Designing a nanobody against Paenibacillus dihydrofolate reductase

An arginine sits in a loop of the target, Paenibacillus dihydrofolate reductase, and several residues of the starting nanobody gather around it. Nearby helices offer a mix of hydrophobic and charged side chains. Nothing here was measured: all structures and outcomes come from a structure prediction model.

Target sequence: MKIALIAAIGKNGELGLNGDLPWKIPEDLKYFRTMTEGNVLVMGRKTFESIKKPLRNRTVIVVTTKQNYDIEIPGYQVMNTIGEVMEYCYKNNVSNLYVAGGGEMYKNFLAIADLMYLTRVDAEFEADTYFPIGEIEGGRLWRSVTTLPQTDLNSEYTYRFEVYER

Starting nanobody: EVQLVESGGGTVQPGGSLRLSCEVSGTIFDIYAMGWDRQAPGKQRELVATILDDGFKRYADSVKGRFAISRDKDKNTVYLEMNNLKPEDTAVYYCDVALFDFRLKPFLYSWGQGTQVTVSS

In silico complex, binder last:
Amino acid sequence: MKIALIAAIGKNGELGLNGDLPWKIPEDLKYFRTMTEGNVLVMGRKTFESIKKPLRNRTVIVVTTKQNYDIEIPGYQVMNTIGEVMEYCYKNNVSNLYVAGGGEMYKNFLAIADLMYLTRVDAEFEADTYFPIGEIEGGRLWRSVTTLPQTDLNSEYTYRFEVYER
Amino acid sequence: EVQLVESGGGTVQPGGSLRLSCEVSGTIFDIYAMGWDRQAPGKQRELVATILDDGFKRYADSVKGRFAISRDKDKNTVYLEMNNLKPEDTAVYYCDVALFDFRLKPFLYSWGQGTQVTVSS
């Protein structure tokens, strides 16, 4: 099984402000949906609550420490720990586990991840949540293996898609 | 200043066992994860084992079932028990630690100087 972090980050690792993305980049949303479709996706409760429309055609695991938290959406499950997520994935012969935010989810899975799919937005933003970008620059054995340019030349932002593996 | 001190390396015959240890000192930051990497001569450095703060463990496929990682939280020490050693396990083994510094928000990642493990026929 491969564990992949998937994130879009600003120049300084900016992830979000008050539960919202600091940008609107349709190509990045499409990239995220394409990469995670048909796979298992894990995210934190706050990230789940910020999503305006349910994600379809994939299994979504929401991690929370809250008691009696329930989600009545097909394909969604609630779990409390990384160990529970990993046990589920092993029992179901999951090939790829994608990790979406927030910052706590990236922090928790970073030490055991095999891949990072990072959309690098070439701008600075006000943010209250950050990706641990120090891991990209001097972390444990990460290597950049692919960089793809944006194809949407009408975007307000300059960005690129990076892939790291180890 | 964070210091990592590896010990327990040495030379062993195939099928033998070694126990590596690594003590982490000089930090007031929370240790989020601890692990072991290795680098064989002429090869890329590779992950061997990782243990998370909650006790979750992950191993490289090449060592699964033969190696065991463990942690003593009171001593900030991580261990690697290596059983049924093979010539392919010959490498310098590096202890590593991921520290969370809530003041800086990025992870601090540090590793030791390494300890040699040699498996010779």

Residues are numbered sequentially along each chain, not by an antibody scheme. Every replacement is in the binder, and each design is made from and compared with the working design, the best so far.

What do Asp54Glu and Tyr109Arg do together? Asp54 in CDR2 grazes the target's Ile82, while Tyr109 in CDR3 rests against Gly139 and Arg140, the loop arginine.

Result: The pair is predicted to impair binding severely, and the model cannot place the binder reliably. An arginine near the target's Arg140 might be repelled, but neither replacement is tested alone.

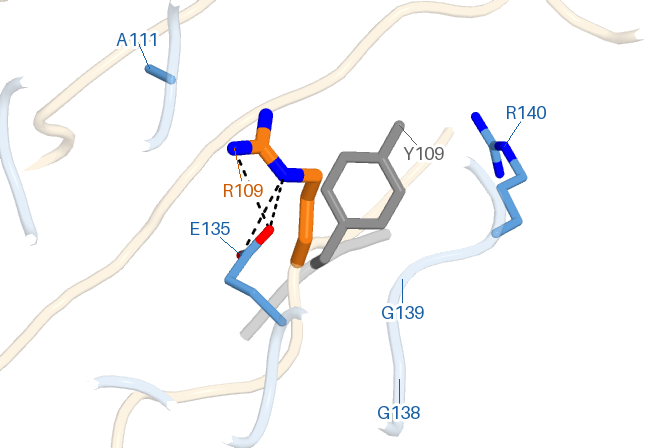
Tyr109Arg near the target's Gly139 and Arg140, with the old side chain gray, the new one orange and target residues blue. The close-ups each come from a single predicted structure, whose polar contacts are dashed; only those that persist from model to model count as bonds in the text.

How do Thr50Asp and Asp96Trp fare? Thr50 in CDR2 touches the target's Ala111 and Ile112 and hydrogen-bonds to Arg140, with which Asp96 in CDR3 forms a salt bridge.

Result: This design comes out far behind in the prediction, with no dependable pose. Burying a charge against hydrophobic residues could be costly, as could trading a salt bridge for a bulky ring.

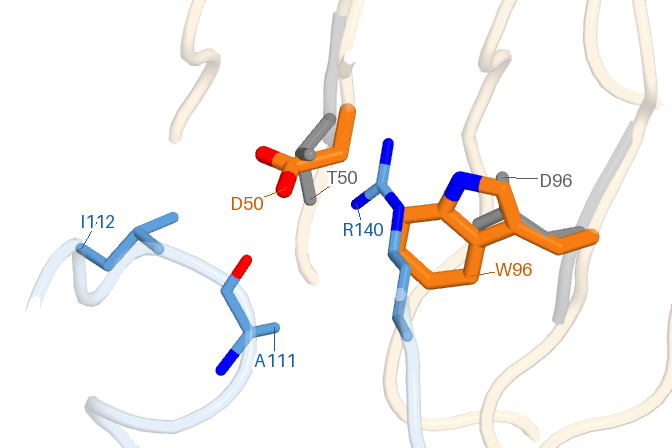
Thr50Asp and Asp96Trp, laid onto the earlier pose, by the target's Ala111, Ile112 and Arg140.

What if Arg58Lys accompanies Tyr109Arg? Arg58 in CDR2 hydrogen-bonds to the backbone of the target's Met1 and Ile112, touches Ile3 and Ile112, and pairs with Asp114. Tyr109 still lies against Gly139 and Arg140.

Result: The nanobody is predicted to bind more weakly. Its placement is too uncertain to show which replacement matters.

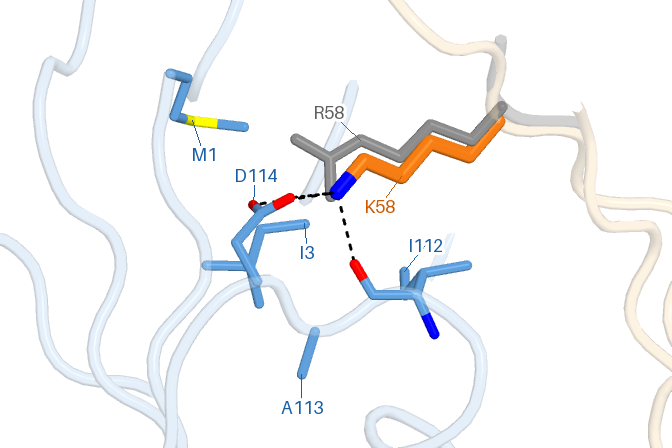
Arg58Lys near the target's Met1, Ile3, Ile112 and Asp114.

What follows from Leu52Met, Phe100Trp and Phe107Tyr? Leu52 in CDR2 meets the target's Ile112, and in CDR3, Phe100 meets Lys107 and Phe107 meets Leu110.

Result: A much weaker binder is expected, and no trustworthy complex emerges. The larger rings may fit poorly, though the methionine could also be responsible.

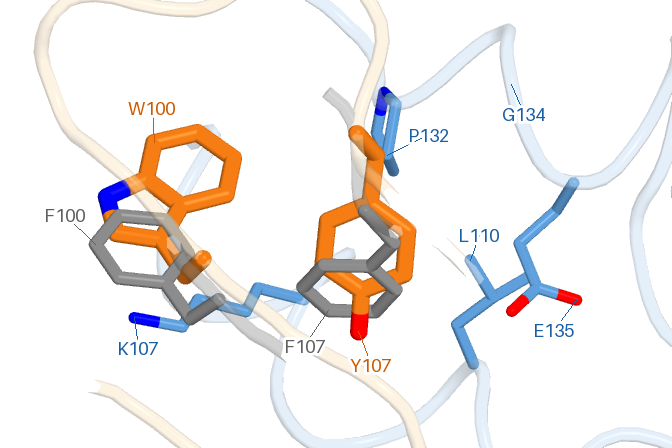
Phe107Tyr and Phe100Trp near the target's Lys107, Leu110 and Pro132.

What about Asp30Arg, Asp54Glu and Phe56Tyr? Asp30 in CDR1 has no lasting contact, Asp54 grazes the target's Ile82, and Phe56 in CDR2 covers Gly83, Met86 and Ile112.

Result: The combination is predicted to improve binding and becomes the working design. Arg30 forms a salt bridge with the target's Glu104, Glu54 touches Thr81 and Ile82 and hydrogen-bonds to the backbone of Ile82 and Gly83, and Tyr56 keeps the old ring's contacts. The binder's Tyr32 swaps backbone hydrogen bonds to Lys107 and Asn108 for one to Glu104. Charge pairing and glutamate's longer reach plausibly help, though the credit cannot be divided.

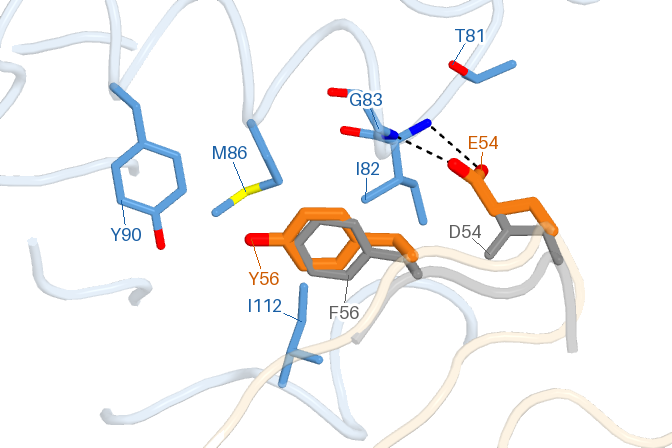
Phe56Tyr and Asp54Glu beside the target's Thr81, Ile82, Gly83, Met86 and Ile112.

Where do Tyr32Gln, Arg58Phe and Phe100Gln lead? Tyr32 in CDR1 bonds to the target's Glu104 and lies against Lys107 and Asn108. Arg58 pairs with Asp114, and Phe100 touches Lys107.

Result: The prediction puts this design far behind and leaves its docking unresolved. Losing both rings at Lys107 along with a salt bridge probably strips away too much.

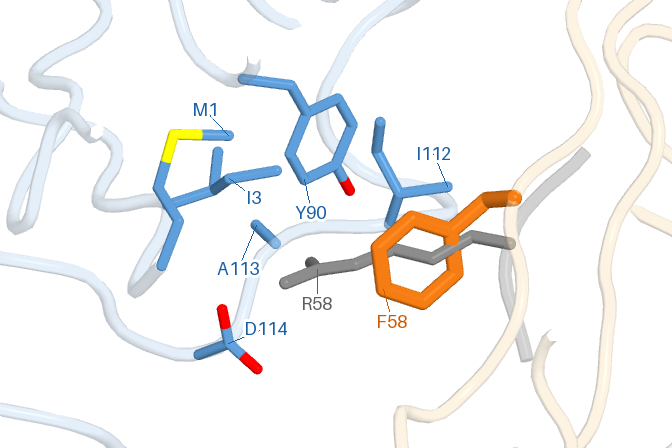
Arg58Phe near the target's Ile3, Ile112 and Asp114.

How do Arg30Tyr and Leu108Ile compare? Arg30 pairs with the target's Glu104, while Leu108 in CDR3 has no regular partner.

Result: Weaker binding is predicted. Neither new side chain holds a contact, so the lost salt bridge is the likelier cause.

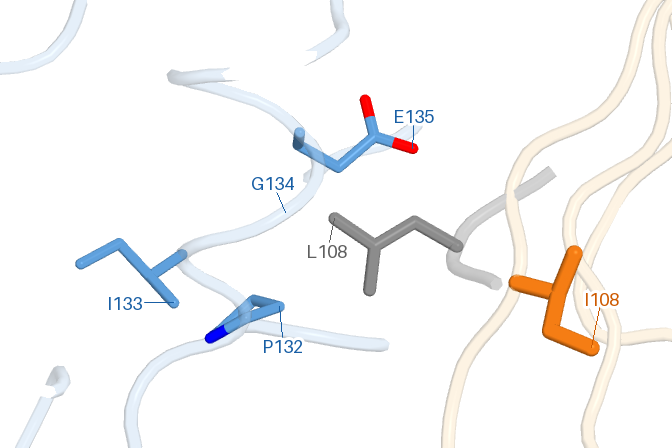
Leu108Ile with the target's Pro132, Ile133, Gly134 and Glu135.

What happens with Tyr56His and Asp96Asn? Tyr56 covers the target's Gly83, Met86 and Ile112, and Asp96 pairs with Arg140.

Result: These replacements are predicted to impair binding greatly, leaving no credible pose. Histidine offers less hydrophobic surface and asparagine lacks the charge; either could matter.

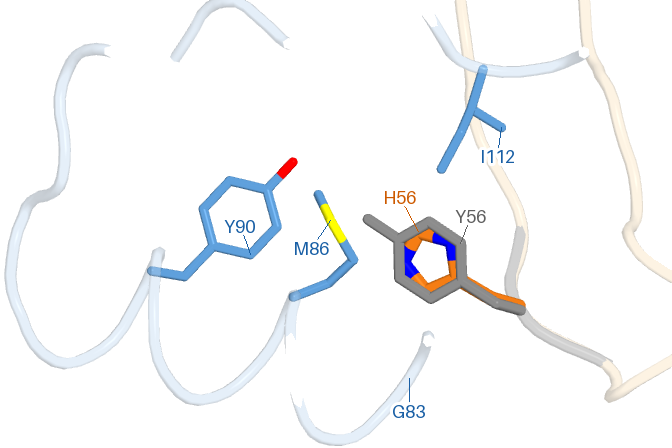
Tyr56His, laid onto the earlier pose, by the target's Gly83, Met86 and Ile112.

What is the effect of Arg30Asn, Glu54Asn and Arg58Tyr? The old residues engage, respectively, the target's Glu104, the backbone of Ile82 and Gly83, and Asp114 with its neighbor Ile112.

Result: The design is expected to be a far weaker binder, and the model settles on no clear arrangement. Neutral side chains cannot keep the salt bridges, and asparagine may be too short at position 54.

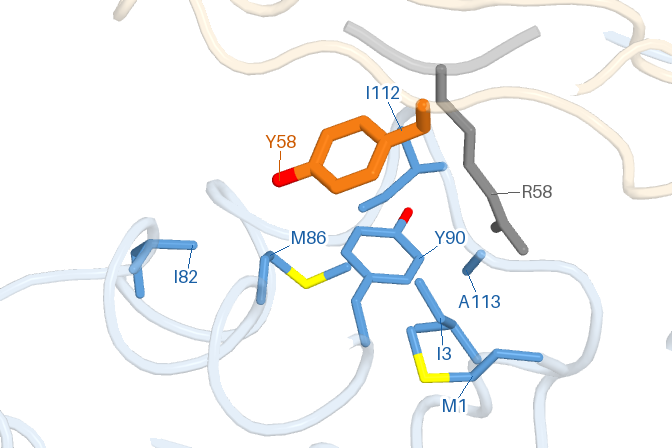
Arg58Tyr near the target's Met1, Ile3 and Ile112.

What does Arg58Lys do alongside Ala98Leu? Arg58 reaches the target's Met1, Ile3, Ile112 and Asp114, whereas Ala98 in CDR3 makes no consistent contact.

Result: Tighter binding is predicted, and both replacements join the working design. Lys58 gives up Met1 and Ile3 but keeps its Ile112 contacts and the Asp114 salt bridge. Leu98 now reaches the target's Leu110, while Tyr56 slips off Gly83. The added hydrophobic contact may supply the gain, with lysine preserving the useful charge.

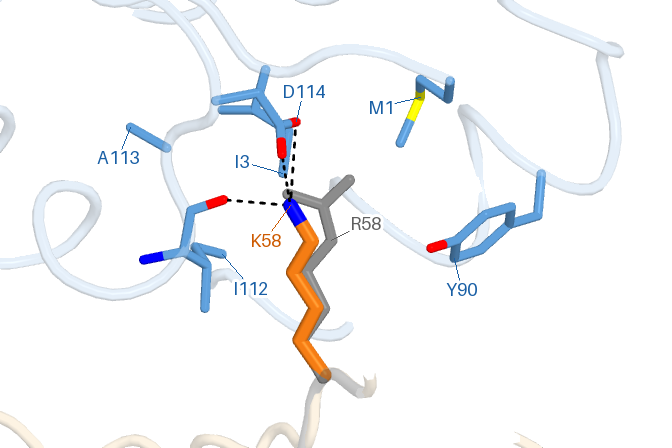
Arg58Lys beside the target's Met1, Ile3, Ile112 and Asp114.

How does Phe100Ile combine with Tyr109Arg? Phe100 now touches the target's Lys107 and Pro132, and Tyr109 lies against Glu135.

Result: This pair comes out far behind in the prediction. With the binder's position in doubt, contacts cannot explain why, though losing both aromatic rings may unsettle CDR3.

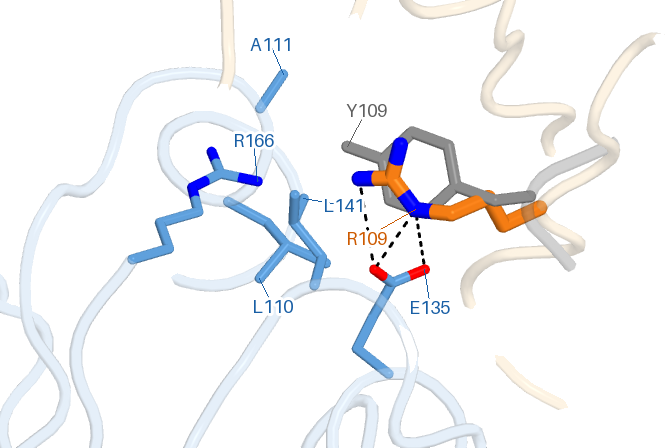
Tyr109Arg near the target's Glu135, Leu141 and Arg166.

Do Phe29Ser and Leu104Thr matter? Neither Phe29 in CDR1 nor Leu104 in CDR3 keeps in touch with the target.

Result: The variant is predicted to bind more weakly. The new residues make no lasting contacts either, so the interface offers no explanation.

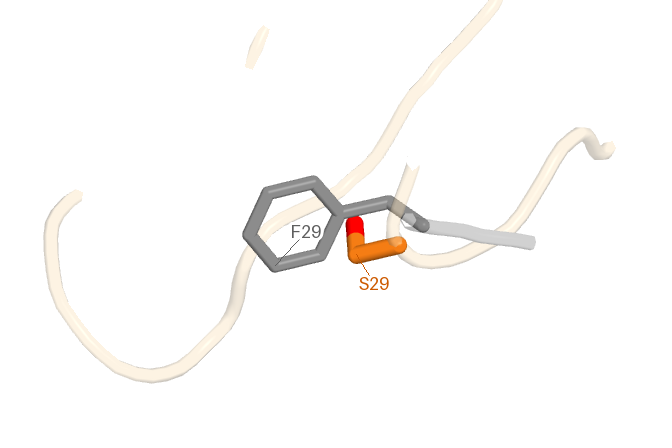
Phe29Ser, with no target residue close enough to draw.

What comes of Pro106Glu with Tyr109Arg? Pro106 in CDR3 has no stable contact, and Tyr109 rests on the target's Glu135.

Result: This design comes out ahead in the prediction and takes over as the working design. Arg109 forms a salt bridge with the target's Glu135 and touches Leu141, despite the like charge of Arg166 nearby. The binder's Phe107 gains Lys107 and its Trp111 gains Leu141, while its Asp37 loses a salt bridge to Arg140 and its Leu47 leaves Leu141 and Arg166. Glu106 finds no steady partner. Since Tyr109Arg also appears in three losing designs, its value seems to depend on its neighbors; replacing the proline may let the loop adjust.

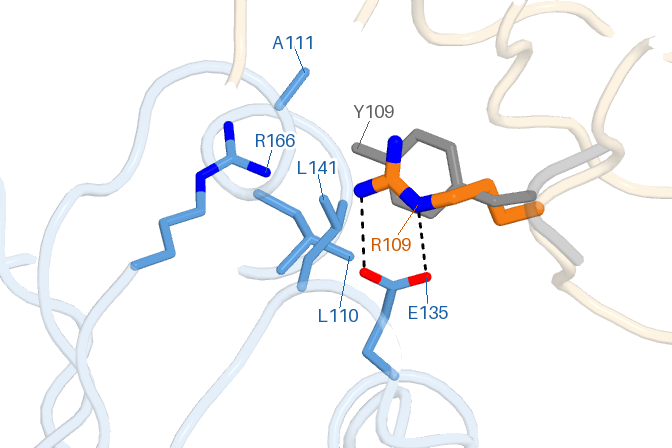
Tyr109Arg beside the target's Glu135, Leu141 and Arg166.

What do Tyr32Asp and Glu54Asp change? Tyr32 touches the target's Glu104, Lys107 and Asn108, and Glu54 bonds to the backbone of Ile82 and Gly83.

Result: A large loss of binding is predicted, with no reliable pose. Asp32 would bring a negative charge toward Glu104, and aspartate at position 54 only grazed the target in the starting design.

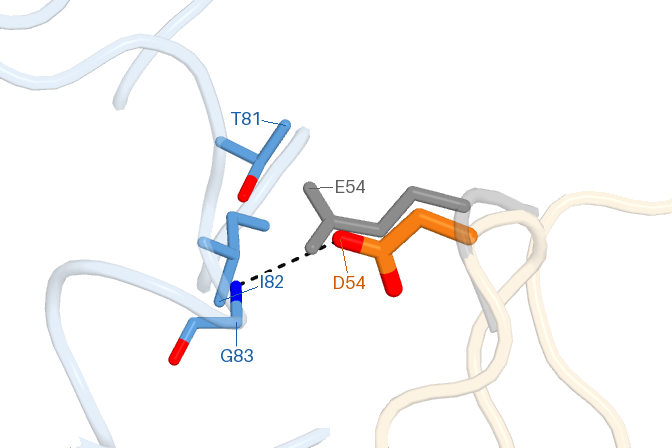
Glu54Asp near the target's Thr81, Ile82 and Gly83.

What about Ala33Ser, Asp53Ser and Phe100Ile? Ala33 in CDR1 brushes the target's Ala111. Asp53 in CDR2 has no persistent contact, nor at this stage does Phe100.

Result: A weaker binder is expected. Ser33 still brushes Ala111, Ser53 stays clear, Ile100 grazes Lys107, and the binder's Thr50 loses Ala111. These small shifts explain little, although both designs containing Phe100Ile fall behind.

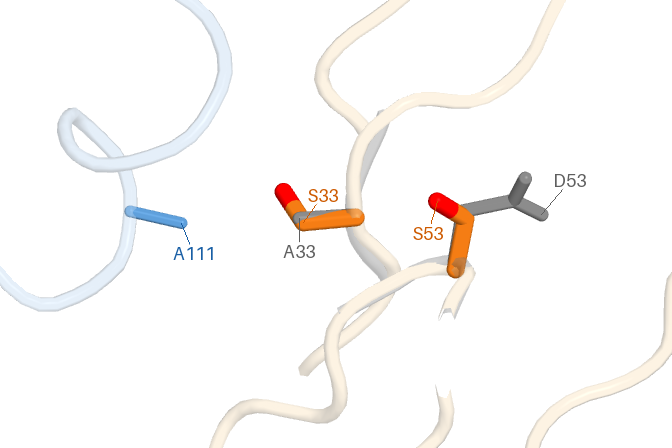
Ala33Ser and Asp53Ser with the target's Ala111.

How do Phe29Ser, Ala33Ser and Leu99Ala fare? Ala33 brushes the target's Ala111, while Phe29 and CDR3's Leu99 have no regular contacts.

Result: Predicted binding is essentially unchanged, and the working design stays. The replaced positions contact the target as before, and Arg109 adds packing against Glu135. Both serines look tolerable here, which suggests that their earlier companions caused those losses.

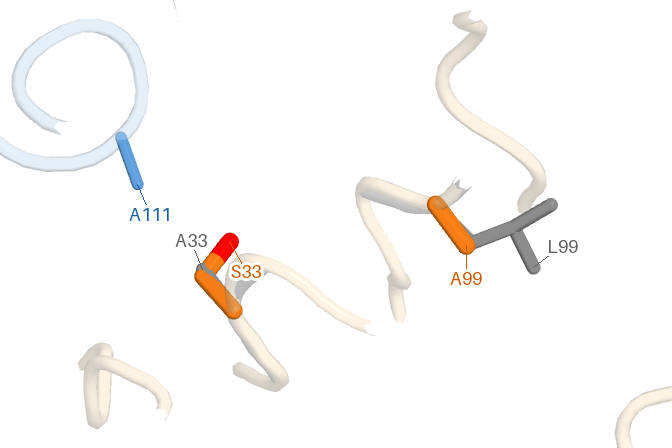
Ala33Ser and Leu99Ala with the target's Ala111.

The best design overall carries Asp30Arg, Asp54Glu, Phe56Tyr, Arg58Lys, Ala98Leu, Pro106Glu and Tyr109Arg. It is predicted to bind far more tightly than the start, with a confidently modelled interface.

Final nanobody: EVQLVESGGGTVQPGGSLRLSCEVSGTIFRIYAMGWDRQAPGKQRELVATILDEGYKKYADSVKGRFAISRDKDKNTVYLEMNNLKPEDTAVYYCDVLLFDFRLKEFLRSWGQGTQVTVSS

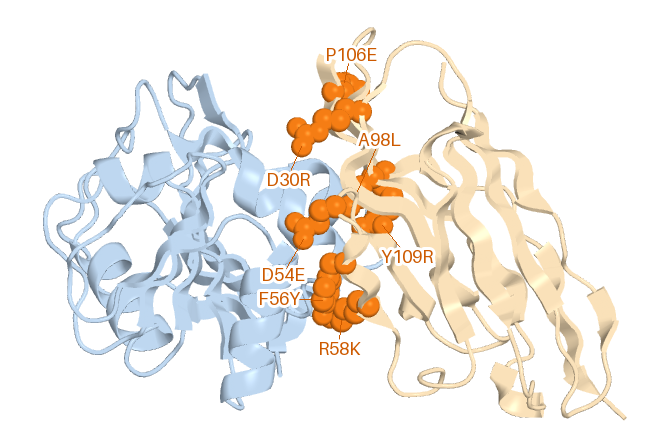
The final complex, with the target pale blue, the binder pale orange and the side chains that differ from the start as orange spheres.

What does this target want from a binder? The predictions favor hydrophobic contact along its helices: binder Leu52 and an aromatic ring at 56 over Ile112, and Leu98 and Phe107 against Leu110. They favor positive side chains at binder positions 30 and 58, facing the target's Glu104 and Asp114, and at 109, facing Glu135, though that arginine comes out ahead only alongside Glu106. Tyrosine at 32 suits the target's Glu104, Lys107 and Asn108, and glutamate at 54 reaches the backbone of Ile82 and Gly83. The framework contributes too, with Trp111 against the target's Arg140 and Leu141.

The predictions discourage neutral residues at binder positions 30 and 58, shortening Glu54, and replacing Tyr32, Thr50, Asp96 or Phe100. All of these were changed in combinations, so each preference remains an inference.